# Editing a minibinder against ribosomal silencing factor RsfS

The target was bacterial ribosomal silencing factor RsfS.

Target sequence: MTLDELTHLAAEAIDDLKGRDLRQLEVADLTSVTDRMLLVTGTSNRHVKSIANAVIMASKQSGRRPLGIEGLDQAEWVLVDLGDVVVHVMTAQSRAFYQLEKLWSAPGEGDISEPEAGSEDLGAGS

Starting minibinder: SRRRRRRELREVKELIEVLVEILKEAGYGPSARWLRRRLEAKLEEGEVEKVLDVVETIIERIRGQKISPEARELIEEGRRMLREIREKRRRQ

Computed backbone of the complex, before any changes:
Amino acid sequence: MTLDELTHLAAEAIDDLKGRDLRQLEVADLTSVTDRMLLVTGTSNRHVKSIANAVIMASKQSGRRPLGIEGLDQAEWVLVDLGDVVVHVMTAQSRAFYQLEKLWSAPGEGDISEPEAGSEDLGAGS
Amino acid sequence: SRRRRRRELREVKELIEVLVEILKEAGYGPSARWLRRRLEAKLEEGEVEKVLDVVETIIERIRGQKISPEARELIEEGRRMLREIREKRRRQ
């Protein structure tokens, strides 16, 4: 199964359960432990658990057992490790608090200051 | 050689723990448990250089963010440990 096929399988499971604000992050250049992360929001702990279970079931039905599952019981943040793809299913509160996109998305330049001498720091913010 | 390898494994595990603390202090706590397990598994497979590369990349990425003085101190500790481990490996 290719990276894109695995991503599509997980994304379809998420969409079927009406997961919100799905983000796909390419992380292979940042780390060798996985290639891609999917971040998605559930509207409640129960919804988060349902989305996570759908991803787990879709993976199993494709013949690929998840390598690890974290946080399923509490369902405030669930991590489903599919190997080349890692899926994070979070409540809106947990997603805002933990700021995973900040760690795993476009390079951070720091928020120390804005360029003042007519020089643009195009690496600041995304 | 076996004694040196055991010491190296211990030192790399300590570095992973420092990374875990950096992640927690910088607000990435939930990723810390997953990363610890993935990095320890790679270490058990003998992939020491890959573990060091991942640790370095994450530390430098967090170092470029606006971080607390506590996180900055942990980062400096991790960078020193990383340099020492790599120095010892170069002399093999």

All structures and binding outcomes here were predicted by computer, and none was measured.

## K24E+T57L

Predicted affinity was much higher, and this mutant became the incumbent. Binder position 57, in helix 3, lay against target L30 before and after, but leucine offered a larger, wholly nonpolar surface. Binder G27 and Y28 also gained hydrogen bonds to target Y98. Position 24 stayed off the interface, making T57L the likelier, though unisolated, contributor.

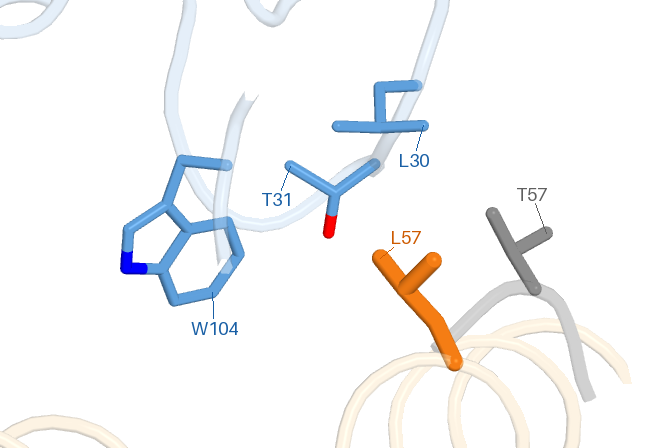
T57L near target L30, T31 and W104, with the old side chain gray, the new one orange and target residues blue. These views use one predicted model apiece and draw its polar contacts as dashes; some don't hold up in repeat predictions, and the text doesn't count them.

## L9R+R61K

This pair was expected to reduce affinity and was dropped. Binder R61 had rested on target L103 and hydrogen-bonded to the backbone of L103 and S105. Lysine kept only the S105 bond, suggesting that positive charge alone was insufficient. L9R, away from the target, may also have disturbed helix 1.

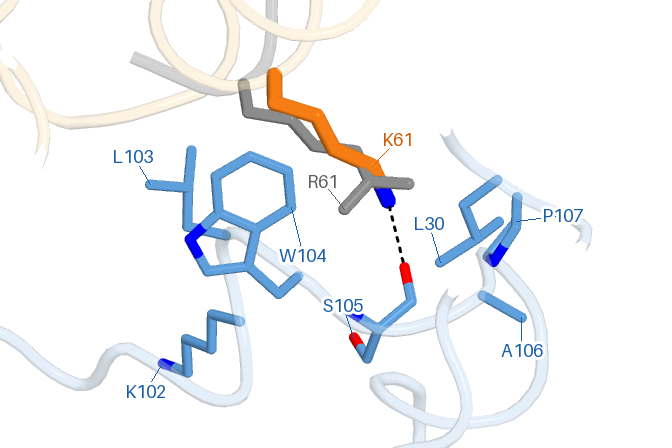
R61K beside target L103, W104 and S105.

## L57Q+I62L

Predicted affinity was lower than the incumbent's. Glutamine at binder position 57 exchanged nonpolar contact with target L30 for a hydrogen bond to its backbone, while I62L lost contact with target L103. The new bond apparently did not repay the lost hydrophobic burial.

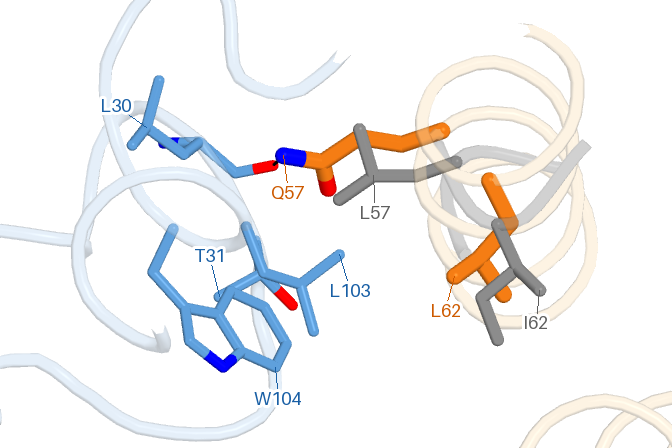
L57Q and I62L near target L30 and L103.

## V54T+E77K

These edits were expected to enhance affinity, and both were kept. In binder helix 3, V54 had touched target V33. Threonine, similar in shape but bearing a hydroxyl, instead met target T31 and hydrogen-bonded to it, plausibly suiting this partly polar loop. Binder L39 took over from L35 against target V33. Position 77 of the binder remained outside the interface.

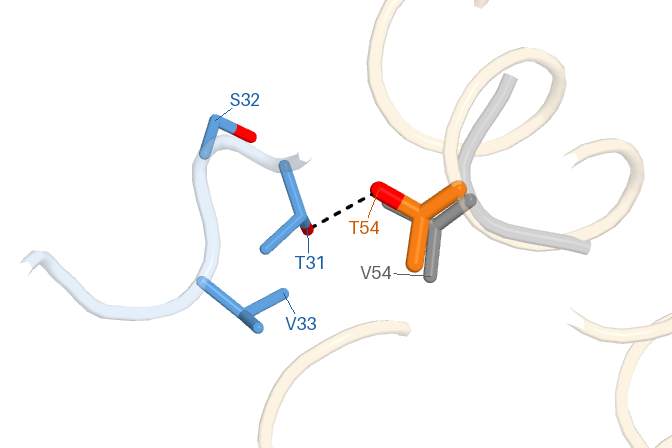
V54T beside target T31, S32 and V33.

## R33Y+R38Q

Predicted affinity was far lower, and the binder could not be placed reliably. In the incumbent's helix 2, R33 formed a salt bridge with target E70, while R38 formed one with D81 and hydrogen-bonded to the backbone of target V33 and G83. Neutral replacements presumably left this acidic surface poorly matched, although either edit could have dominated.

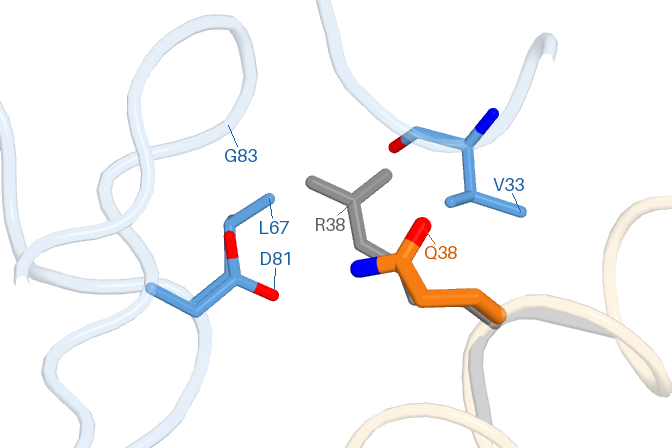
R38Q laid onto the incumbent's pose, near target V33, D81 and G83.

## Y28F+S68Q

Predicted affinity was essentially unchanged, so the incumbent stayed. Phenylalanine at binder loop position 28 preserved the contacts with target W77, Y98, L100 and L103 but lost the hydrogen bond to the Y98 backbone. The tyrosine hydroxyl therefore seemed dispensable. Binder position 68 did not engage the target in either form.

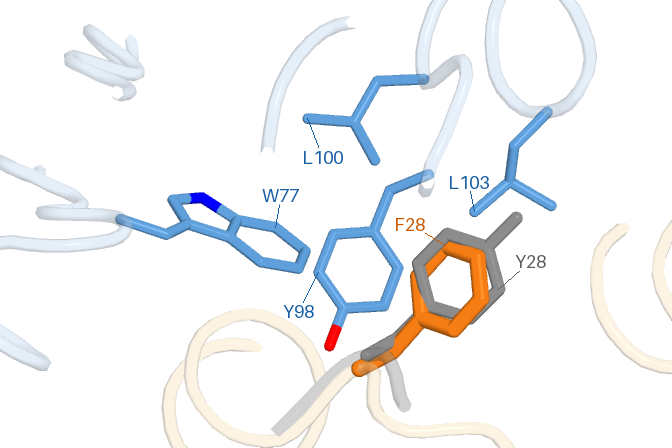
Y28F among target W77, Y98, L100 and L103.

## G27M+I58E

This mutant was expected to reduce affinity sharply and was set aside. Binder G27 had hydrogen-bonded to target Y98 through its backbone, whereas methionine made side-chain contact and may have strained the loop. I58E put a carboxylate against target W104, where isoleucine had supplied a nonpolar partner. Burying that charge was probably costly, and binder L35 also lost W104.

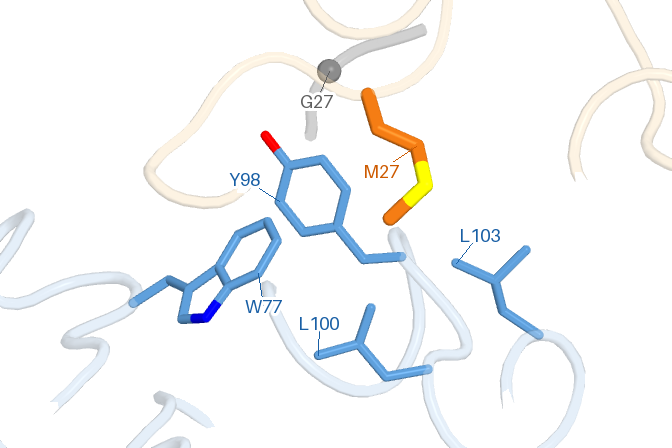
G27M near target W77 and Y98.

## Y28L+K50R

Predicted affinity remained about level, and neither edit was adopted. Leucine at binder position 28 still touched target W77 and Y98, but gave up L100, L103 and the hydrogen bond. Binder position 50 met target S32 as either lysine or arginine. Position 28 thus appeared tolerant of a smaller hydrophobe, unless K50R masked a loss.

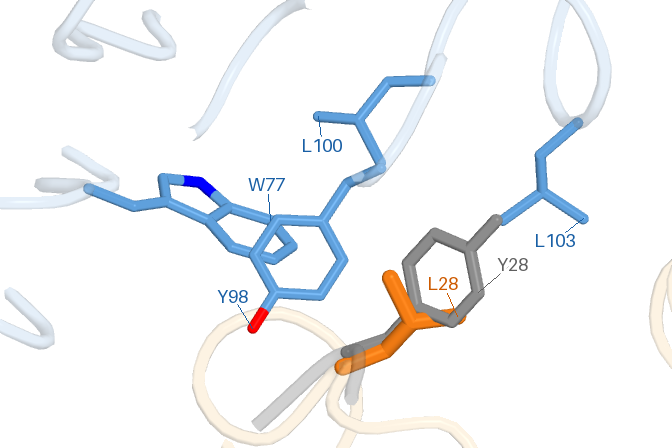
Y28L near target W77, Y98, L100 and L103.

## L39Q+I67M

Predicted affinity was much lower than the incumbent's. L39, in binder helix 2, had covered target V33, which polar glutamine only grazed. Binder L35 regained contact with that valine, but T54 lost its close fit against target T31. With binder position 67 off the interface, poorer burial of V33 was a plausible cause.

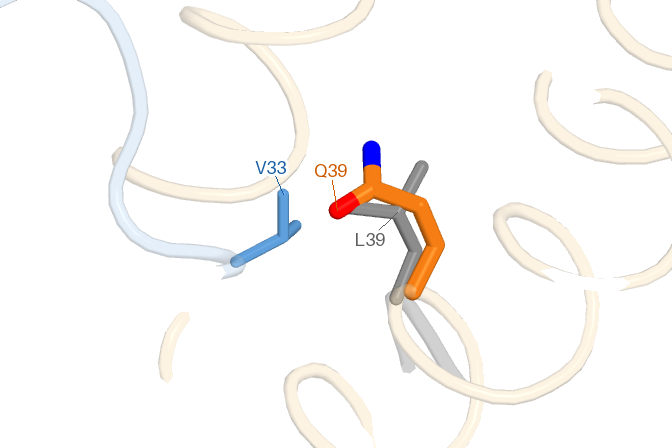
L39Q beside target V33.

## L35R+L39P

A large reduction in affinity was predicted, with no dependable binding arrangement, and the pair was discarded. In the incumbent, L35 and L39 lay against target W104 and V33, respectively. Arginine brought charge to a hydrophobic site, while proline, lacking a backbone NH, probably disrupted helix 2.

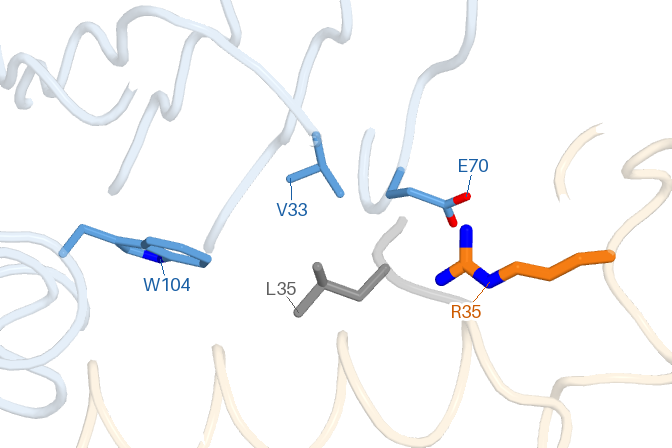
L35R laid onto the incumbent's pose, near target V33 and W104.

## W34M+S68Y

These edits were expected to reduce affinity greatly and were not kept. From binder helix 2, W34 had spanned target V33, T34, M37, L79, D81, V86 and W104, hydrogen-bonding to D81. Flexible methionine reached only V33 and L79, probably underfilling this largely nonpolar pocket despite a new salt bridge from binder R37 to target D81. Binder position 68 again made no lasting contact.

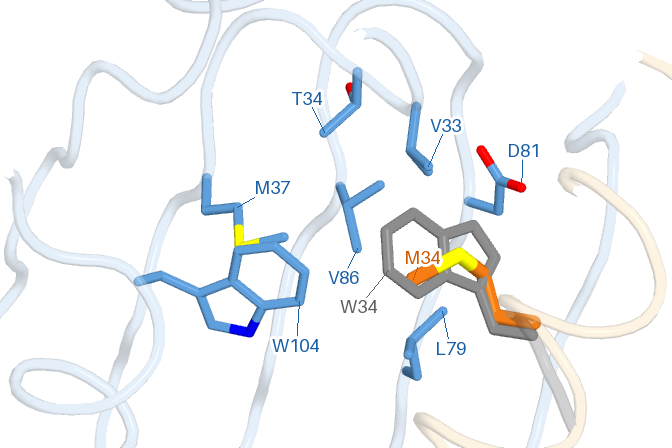
W34M near target V33, M37, L79, D81 and V86.

## P30D+R33T

Predicted affinity was substantially lower, leaving the incumbent in place. Aspartate at binder position 30 still met target W77, but presented a charge where proline had offered a nonpolar ring. Threonine at binder position 33 touched target E70 without the former salt bridge. Binder G27 and S31 also lost their contacts with target Y98 and W77, suggesting that this end of helix 2 had loosened.

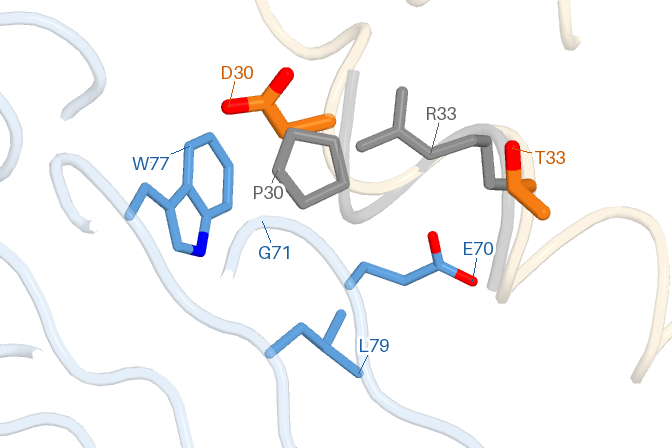
P30D and R33T near target E70, W77 and L79.

## E25Y+W34F

Predicted affinity was higher, and this mutant became the incumbent. Binder F34 gave up target M37, W104 and the hydrogen bond to D81, yet still touched V33, T34, L79, D81 and V86. A rigid aromatic ring apparently filled the pocket better than methionine had. Binder R37 gained a salt bridge to target D81, and P30 reached target L79. Binder Y25 lay off the interface, but an indirect contribution could not be excluded.

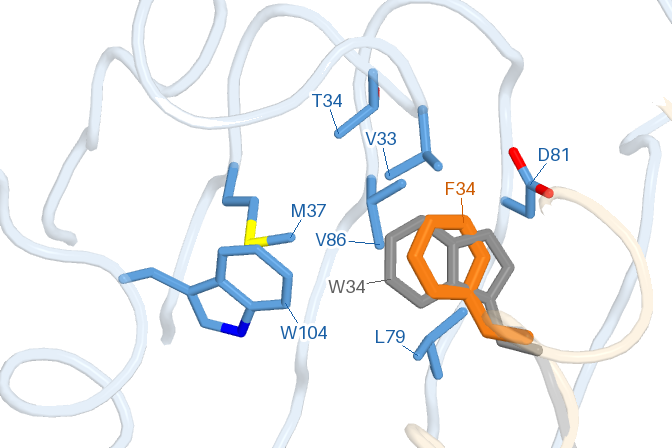
W34F near target V33, T34, L79, D81 and V86.

## S31T+R61N

This pair was expected to enhance affinity and was carried forward. Binder T31 stayed against target W77, adding a methyl group. Unlike lysine earlier, N61 preserved both the contact with target L103 and the hydrogen bonds to the L103 and S105 backbone, suggesting that hydrogen-bond geometry mattered more than charge. Binder L57 also gained target W104 and P107, perhaps given room by the shorter neighbor.

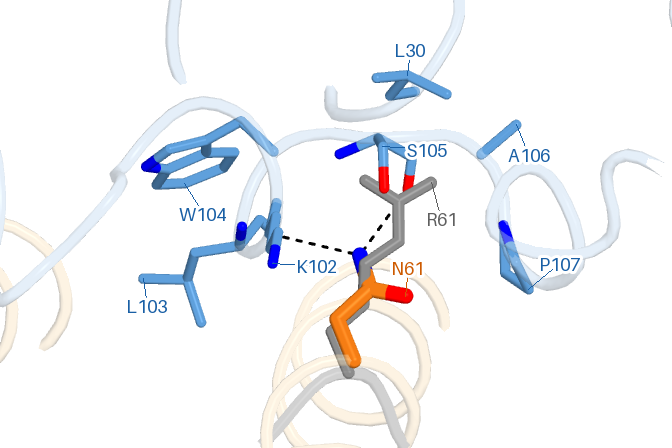
R61N beside target L103, W104, S105 and P107.

## Y25D+Q65M

Predicted affinity was far lower, with no trustworthy placement of the binder, so the incumbent stood. Its Y25 had not engaged the target, and its Q65 had only brushed target L103. These contacts did not explain the loss, though aspartate may have destabilized the end of helix 1.

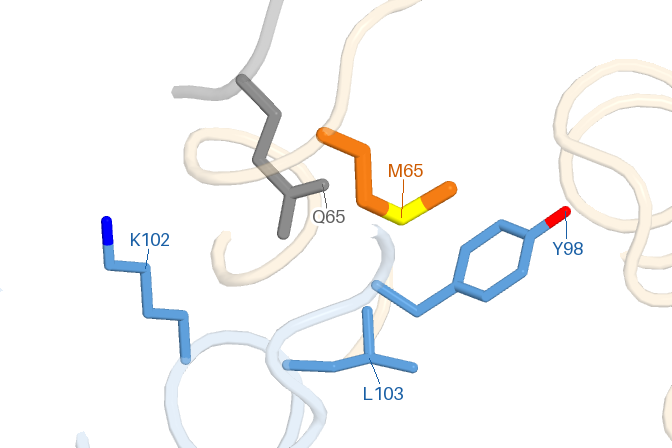
Q65M laid onto the incumbent's pose, near target Y98, K102 and L103.

## F34R+K66P

This mutant was expected to reduce affinity severely and was rejected, its position on the target left uncertain. Binder F34 had nestled among target V33, L79 and V86, a poor setting for arginine's charge even with D81 nearby. K66P replaced a binder loop residue outside the interface and may have constrained the backbone.

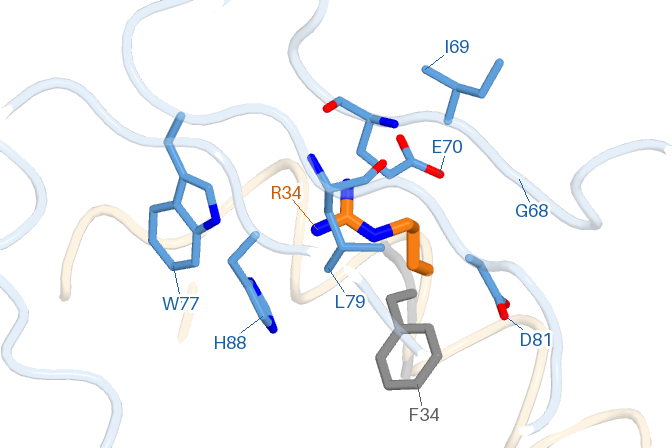
F34R laid onto the incumbent's pose, near target E70, L79 and D81.

## The final design

The best design was the S31T+R61N mutant, which also carried K24E+T57L, V54T+E77K and E25Y+W34F. Its predicted affinity was much higher than that of the starting design, and its interface was modelled with confidence.

Final minibinder: SRRRRRRELREVKELIEVLVEILEYAGYGPTARFLRRRLEAKLEEGEVEKVLDTVELIIENIRGQKISPEARELIEKGRRMLREIREKRRRQ

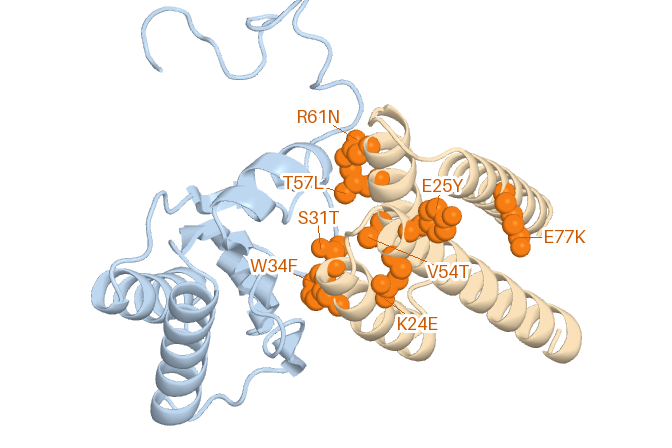
The final complex, with the target pale blue, the binder pale orange and side chains that differ from the start as orange spheres.

## What RsfS wants from a binder

Because edits came in pairs, individual preferences remained inferences. The predictions favored an aromatic ring at binder position 34, in the pocket formed by target V33, L79 and V86. Around it, they favored nonpolar binder residues: L35, L39, L57 and I58 over target L30, V33, L103 and W104, and P30 against target W77. Binder position 28 accepted tyrosine, phenylalanine or leucine beside target W77 and Y98.

Among polar contacts, the favored designs paired binder arginines 33, 37 and 38 with target E70 and D81. They used small hydrogen-bonding partners for the target's loops: binder T54 for target T31, N61 for the backbone of target L103 and S105, and the G27 backbone for target Y98.

The predictions argued against charged or polar groups at the hydrophobic sites, methionine at binder position 34, neutralizing binder R33 and R38, and proline in the middle of helix 2.